# Nanobody substitutions against the bacterial ATP synthase epsilon chain

Target, the bacterial ATP synthase epsilon chain: MSKKITLDIVTQEKRLLTAEVQQITVDTVSGEITILPNHIPLVTRLKEGVLSYVTQSGEVEVVAVFGGFLELDEAGMCSVLADSAVRAEDIDLAKVERAKAEALAALEDKEREKEYALAEAALRQAAISLKASEKRNRHRT

Starting nanobody, numbered sequentially: DVQLVESGGGLVQPGGSLRLSCAASESISSLGPMAWYRQGPGEQRELVAVIFSLGITYYADSVKGRFTISRDNAKNMVYLLMSNLRPEDTAVYYCNRLGRDPWGQGTQVTVSS

The predicted pose of the binder on its target:
């Protein structure tokens, strides 16, 4: 009997990754959950946040996920359909810092009040990307 | 390997309807999420709809409210009911296991006035 989970992350544009993993931790709309082998089936809406997983070799990998769905079936297939996602190792930190600065500038400008909802969303996305990069770096020591 | 065979495409006028079918060579209850993709002329293949094993569905914004994905596990079939079709829906439609190889040959849908 296998003690593994197959993690499959897909966006509208591409398959981001497929891996056999020991556990998955992800932010859902109902809170953070950790999926271990033989977890009961579930479907849940994903919150913007980080998804991390432990590889078969024990390494921790991190993915920034900007919403979507997660389904775990009886066979241990964990399918994630993400609205948008990026592996932490692929995050362009300079671009993220520029997006953060632009969002902050928009929020400080009273003449750009129409843009505040978009700027707040951009700021949250930048924060999630930075969190994903930081979490990956902590586990890489 | 699982074989997925698409059918039901054709020529239809704007505003019309079609139902696409996808026959699987193995039980779809063990295949996980099933999806429809489409590829228009000169375009990249894009996701249209997903139905998860537990029944939750997802639709691309461009088809939401007009298309309905469903699955019949007893018959090993996945369907896409397309309503209020537009010329922009013209494409080859593929049934697939959420982006996994292999891909079928697809079924052509042409919406023309």
């Amino acid at each position: 009997m296998s003690k593994k989970i197959t993690l499959d992350i897909v966006t509208q544009e591409k398959r981001l990754l497929t891996a056999e993993v020991q556990q998955i931790t992800v932010d859902t709309v109902s809170g953070e959950i950790t999926i271990l082998p033989n977890h009961i089936p579930l479907v849940t809406r994903l919150k913007e946040g980080v998804l991390s997983y432990v590889t078969q070799s024990g390494e921790v990998e991190v993915v920034a996920v900007f919403g979507g769905f997660l389904e775990l079936d009886e066979a241990g297939m964990c399918s994630v359909l993400a609205d948008s996602a990026v592996r932490a190792e692929d995050i362009d930190l300079a671009k993220v810092e520029r997006a953060k600065a632009e969002a902050l500038a928009a929020l400080e400008d009273k003449e750009r009040e129409k843009e505040y909802a978009l700027a707040e969303a951009a700021l949250r996305q930048a924060a999630i990307s930075l969190k994903a990069s930081e979490k990956r770096n902590r586990h890489r020591t | 390997d699982v074989q997925l065979v698409e059918s039901g495409g054709g020529l239809v006028q704007p505003g019309g309807s079609l139902r696409l079918s996808c026959a699987a060579s193995e039980s779809i209850s063990s295949l996980g999420p099933m999806a429809w993709y489409r590829q228009g002329p000169g375009e990249q293949r894009e996701l249209v709809a997903v139905i998860f094993s537990l029944g939750i569905t997802y639709y691309a914004d461009s088809v939401k409210g007009r298309f309905t994905i469903s699955r019949d596990n007893a018959k090993n079939m996945v369907y896409l009911l397309m309503s209020n079709l537009r010329p922009e829906d013209t494409a080859v439609y593929y049934c697939n296991r959420l982006g996994r190889d292999p891909w079928g040959q697809g079924t052509q849908v042409t919406v023309s006035s």

All structures and binding effects here are computed predictions, not measurements.

## 1. S53T+G99R

Binder S53, in CDR2, hydrogen-bonds to target E71; G99, in CDR3, makes a backbone hydrogen bond to target R15. Is S53T+G99R expected to increase affinity?

Prediction: Yes, an increase is expected. T53 keeps its bonds and nestles against E71. R99 trades the R15 bond for contacts with target V10, E13 and K14 and a hydrogen bond to the Q12 backbone. Either substitution could contribute. This mutant becomes the reference, our best design so far.

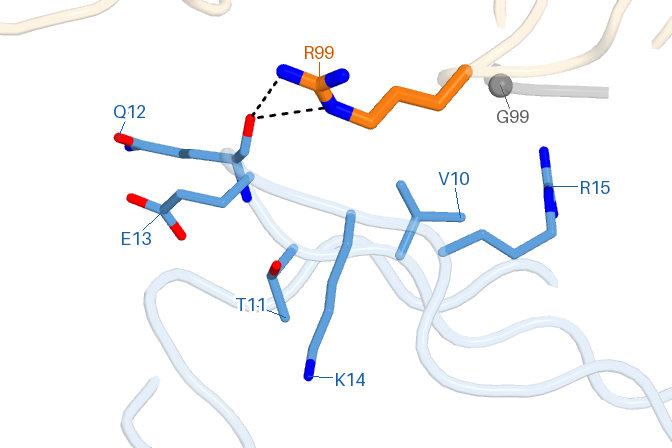
G99R beside target V10 through R15, with the old side chain gray, the new orange and the target blue. Throughout, dashed lines are the polar contacts of just the one model drawn; the description keeps to bonds found in a majority of the models.

## 2. Y58Q+R99G

Binder Y58, in CDR2, rests against target F69 and L81, while R99 lies along V10 and the Q12–K14 loop. Does Y58Q+R99G bind less or more avidly than the reference?

Prediction: Less avidly. Q58 keeps both neighbors, but G99 offers only a backbone bond to R15. Losing the arginine's reach plausibly matters. The reference stays.

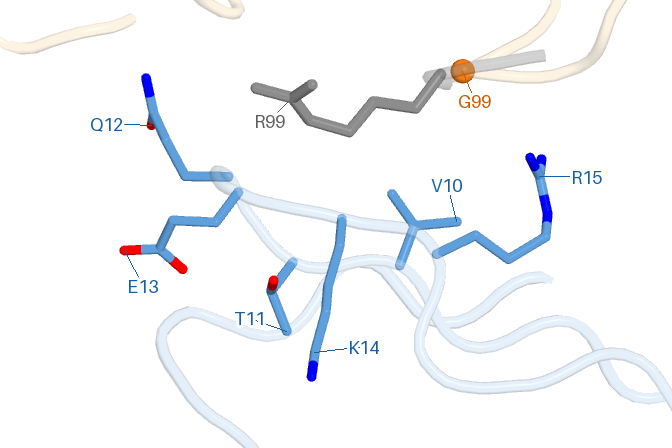
R99G beside target V10 through R15.

## 3. Y58V

What does Y58V alone, replacing the ring against target F69 and L81, do to binding?

Prediction: It strengthens binding. Valine touches both residues, and binder R97 gains a backbone bond to target R15. A compact hydrophobe may fit this nonpolar patch better. This is the new reference.

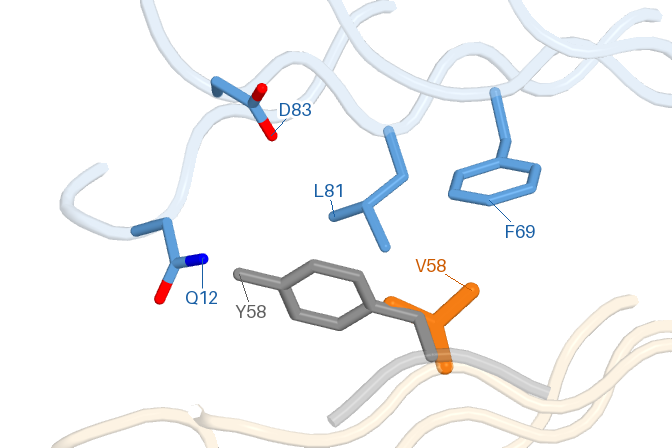
Y58V with target Q12, F69, L81 and D83.

## 4. P33F+L98I

Binder P33, in CDR1, touches target S79; L98, in CDR3, touches V10 and bonds to R15 through its backbone. Does P33F+L98I improve on the reference?

Prediction: No, binding declines sharply. The complex cannot be modelled reliably, so contacts offer no explanation. Both substitutions are dropped.

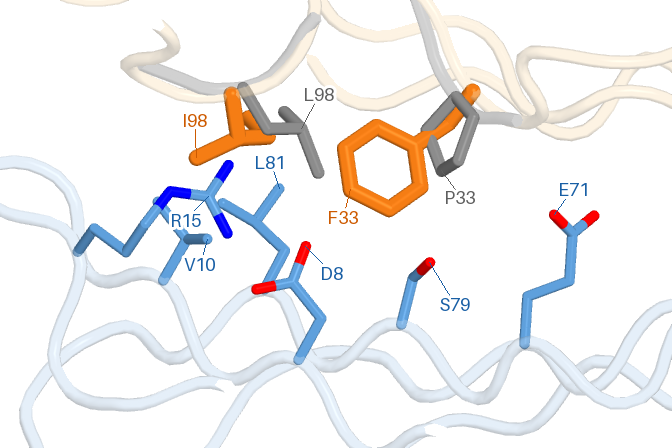
L98I and P33F overlaid on the earlier pose, near target V10, R15 and S79.

## 5. T53M

Binder T53 holds target E71 through backbone and side-chain hydrogen bonds. Would T53M be worth keeping?

Prediction: No, binding declines. Methionine touches E71 and keeps the backbone bond, but lacks a hydroxyl for the carboxylate, which probably explains the loss.

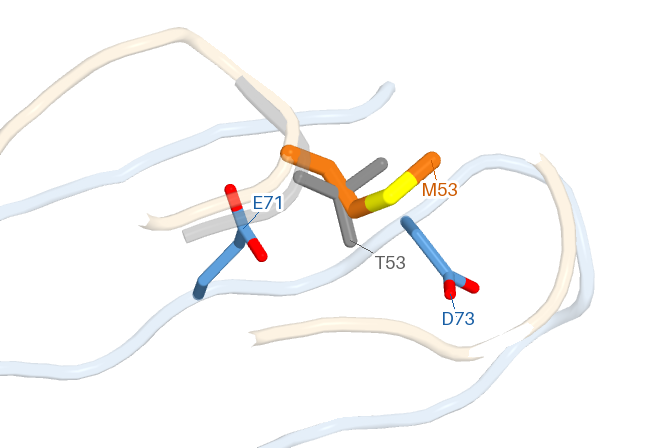
T53M with target E71 and D73.

## 6. V58R+R99G

Binder V58 meets target F69 and L81; R99 follows the Q12–K14 loop. Is the binder improved by V58R+R99G?

Prediction: It appears not; binding worsens greatly. R58 retains both contacts and forms a salt bridge with target D83, but approaches the like-charged R45. G99 gives up the arginine's contacts, and binder R97 loses its R15 bond. The salt bridge apparently cannot compensate, and the reference stands.

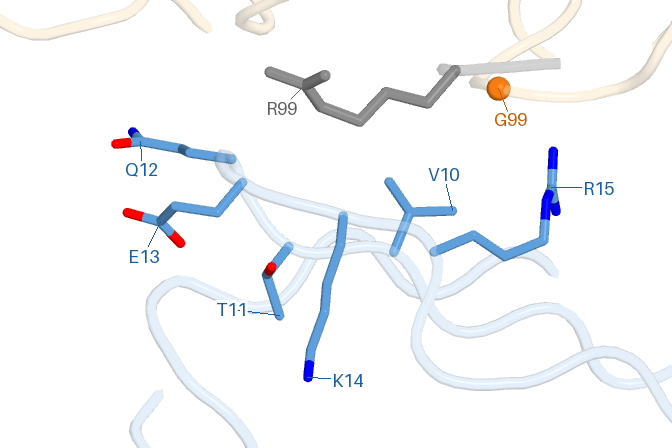
R99G near target V10, Q12, E13, K14 and R15.

## 7. R99G

Binder R99 touches target V10, E13 and K14 and bonds to the Q12 backbone. Is R99G alone expected to increase affinity?

Prediction: No, a decrease is expected. Glycine only grazes R15, and the R97 bond disappears. This isolates arginine's value, so it stays. The milder loss also suggests that V58R added harm in mutant 6.

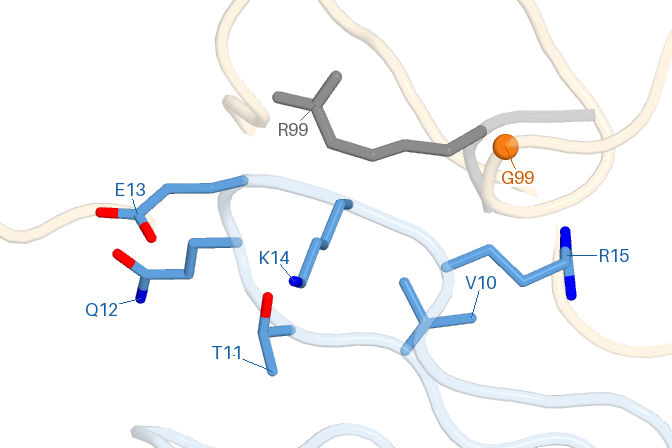
R99G alongside target V10 through R15.

## 8. T53V+R100P

Binder T53 bonds to target E71. R100, in CDR3, forms a salt bridge with D8 while lying against the like-charged R15. Does T53V+R100P bind less or more avidly?

Prediction: Less avidly. Valine has threonine's shape but loses its side-chain bond. Proline forfeits the salt bridge, and binder R97 and L98 lose their backbone bonds to R15. Either substitution could be responsible; neither is kept.

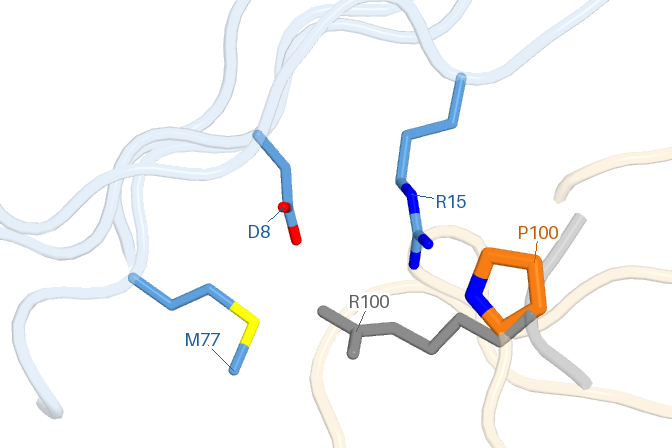
R100P with target D8, R15 and M77.

## 9. T53L

What does T53L, replacing the hydroxyl beside target E71, do to binding?

Prediction: It weakens binding. Leucine keeps the backbone bond and touches target D73, while binder R97 loses its R15 bond. Like methionine and valine, leucine cannot hydrogen-bond to the carboxylate through its side chain, a likely shared drawback. T53 stays.

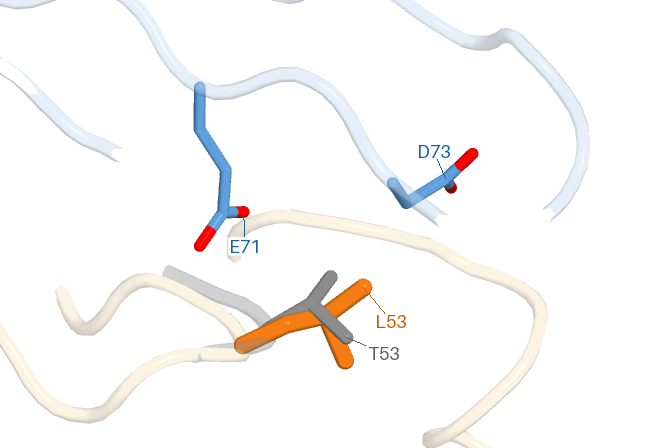
T53L with target E71 and D73.

## 10. L54Y+V58E

Binder L54, in CDR2, contacts target P41, L42, V43 and E71, with a backbone bond to E71. V58 meets F69 and L81. Does L54Y+V58E improve on the reference?

Prediction: No, binding declines steeply. Y54 keeps only P41, instead touching target D73 and bonding to the E74 backbone. E58 loses L81. Both give up hydrophobic contact, a plausible cause, and both are discarded.

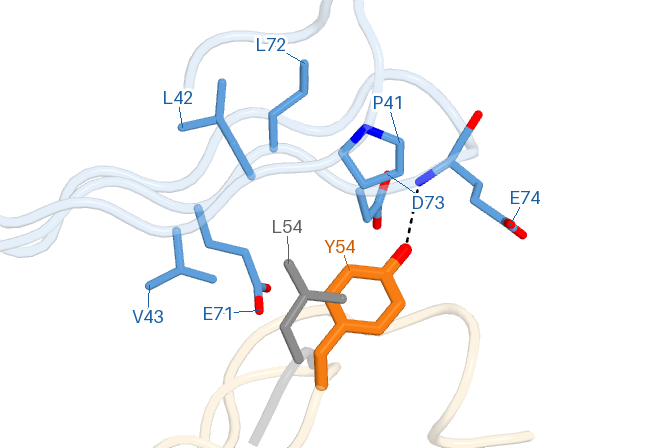
L54Y with target P41 through V43 and E71 through E74.

## 11. F52N+T53H

Binder F52, in CDR2, lies against target F69, E71 and L81, and T53 bonds to E71. Would F52N+T53H be worth keeping?

Prediction: No, binding falls far below the reference. No dependable arrangement emerges. Removing the aromatic ring and the hydroxyl together may undermine CDR2's hold, but we cannot separate them.

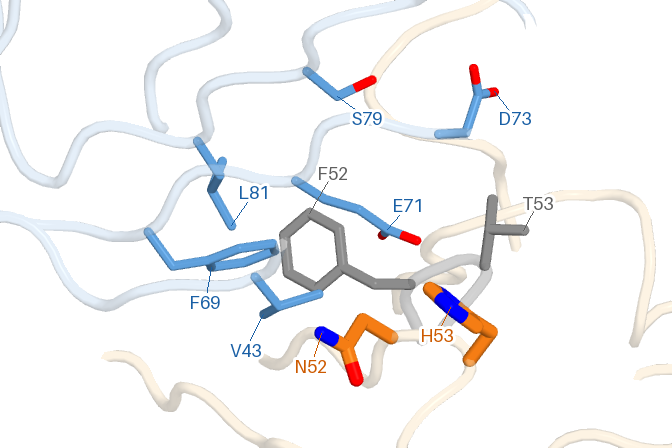
F52N and T53H near target F69, E71 and L81.

## 12. I56V+L98M

Binder I56, in CDR2, touches target V43 and F69; L98 touches V10 and bonds to R15. Is the binder improved by I56V+L98M?

Prediction: It appears so. V56 keeps only V43, while M98 retains leucine's contacts and also reaches L81. Methionine's flexible length may help, though neither substitution is tested alone. This becomes the reference.

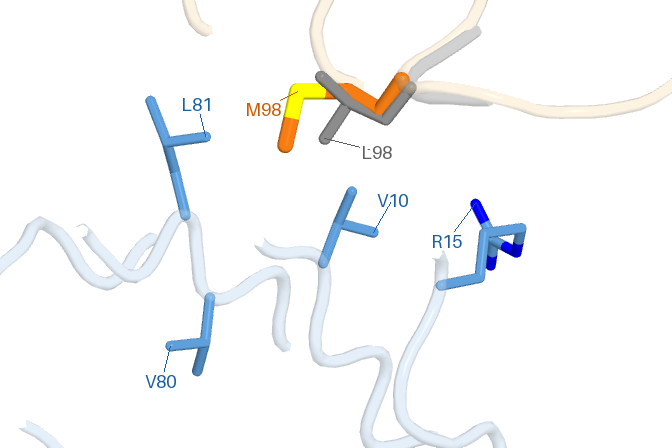
L98M with target V10, R15, V80 and L81.

## 13. F52N+V56L

Binder F52 covers target F69, E71 and L81, and V56 touches V43. Is F52N+V56L expected to increase affinity?

Prediction: No, a large decrease is expected. The nanobody docks differently, with N52 against target L123 and L56 against K100, L123 and A127. Losing the ring may unseat it. We keep the reference.

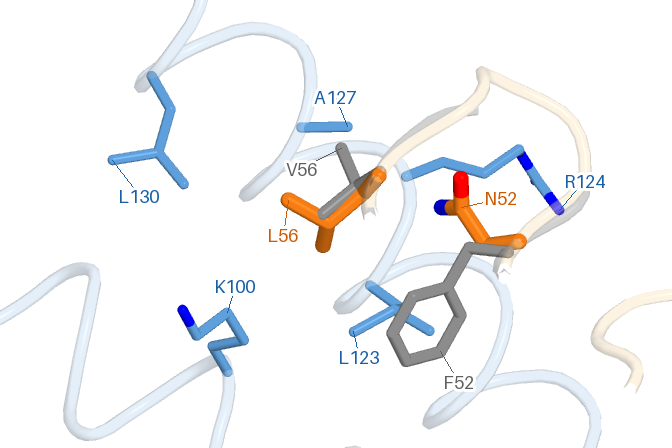
F52N and V56L with target K100, L123 and A127, the old binder superimposed.

## 14. V58S+R100Y

Binder V58 touches target F69 and L81; R100 pairs with D8 and leans on R15. Does V58S+R100Y bind less or more avidly?

Prediction: Less avidly. Serine loses L81, and tyrosine replaces the D8 salt bridge with a hydrogen bond. Binder L54 also loses contact with P41, and M98 its R15 bond. Reduced nonpolar contact and lost charge pairing could each contribute. Neither substitution stays.

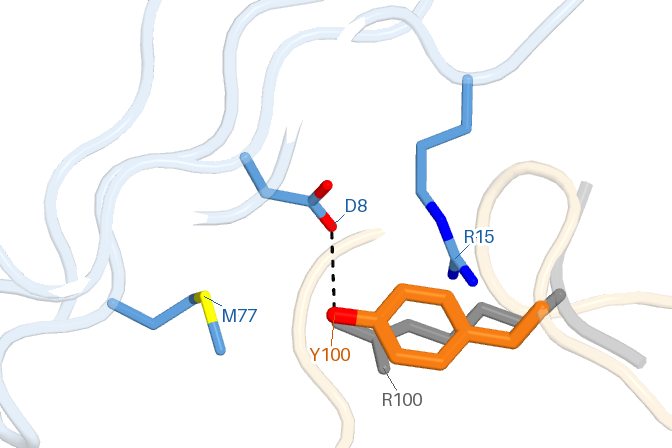
R100Y with target D8, R15 and M77.

## 15. F52S+L54Y

Binder F52 and L54 together cover target P41–V43, F69, E71 and L81. What does F52S+L54Y do to binding?

Prediction: It weakens binding greatly. The nanobody shifts, leaving S52 and Y54 merely brushing target E120 and R124, respectively. The original pair probably anchors CDR2, and it is retained.

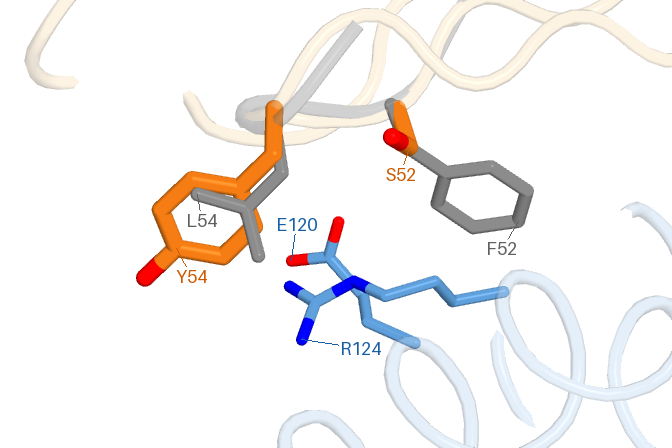
L54Y and F52S with target E120 and R124, the old binder superimposed.

## 16. F52P+L54I

Binder F52 again starts against target F69, E71 and L81, with L54 beside P41–V43. Does F52P+L54I improve on the reference?

Prediction: No, binding declines drastically. In an altered orientation, P52 scarcely reaches target E120, and I54 scarcely reaches R124. Both substitutes are nonpolar, suggesting that shape matters as well as hydrophobicity. The reference holds.

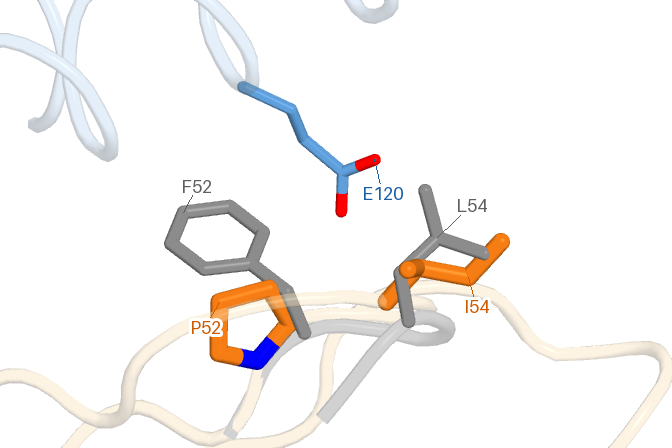
L54I and F52P near target E120, the old binder superimposed.

## What does this target want?

The best design is mutant 12, carrying S53T+I56V+Y58V+L98M+G99R. It has a confidently modelled interface and is predicted to bind far better than the start.

Final sequence: DVQLVESGGGLVQPGGSLRLSCAASESISSLGPMAWYRQGPGEQRELVAVIFTLGVTVYADSVKGRFTISRDNAKNMVYLLMSNLRPEDTAVYYCNRMRRDPWGQGTQVTVSS

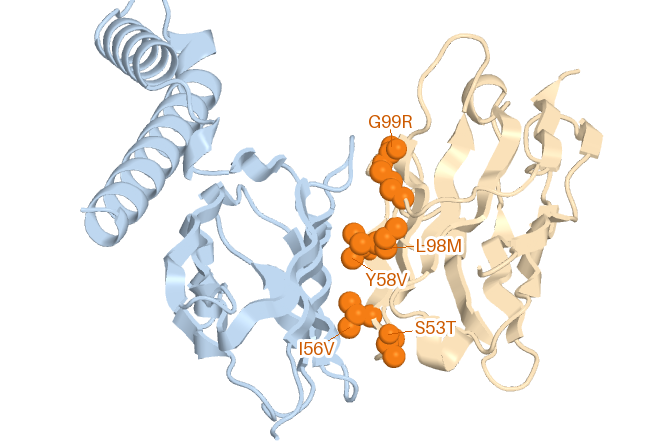
The final complex, with the target pale blue, the binder pale orange and the substituted side chains as orange spheres.

The predictions favor hydrophobic coverage of the target's strands: an aromatic ring at binder 52 against F69 and L81, leucine at 54 beside P41–V43, and compact valine at 58. Binder V56 and M98 succeed as a pair, reaching target V43, V10 and L81. Around them, the models favor a hydroxyl at binder 53 for target E71, arginine at 99 along the Q12–K14 loop, and arginine at 100 opposite D8.

They argue against nonpolar residues at 53 and glycine at 99. Polar or charged replacements for V58, tyrosine at 54, and replacing F52 or R100 also look unfavorable, although these are tested only in combination. Every mutant lacking F52 loses the original binding mode, making that ring the likeliest anchor.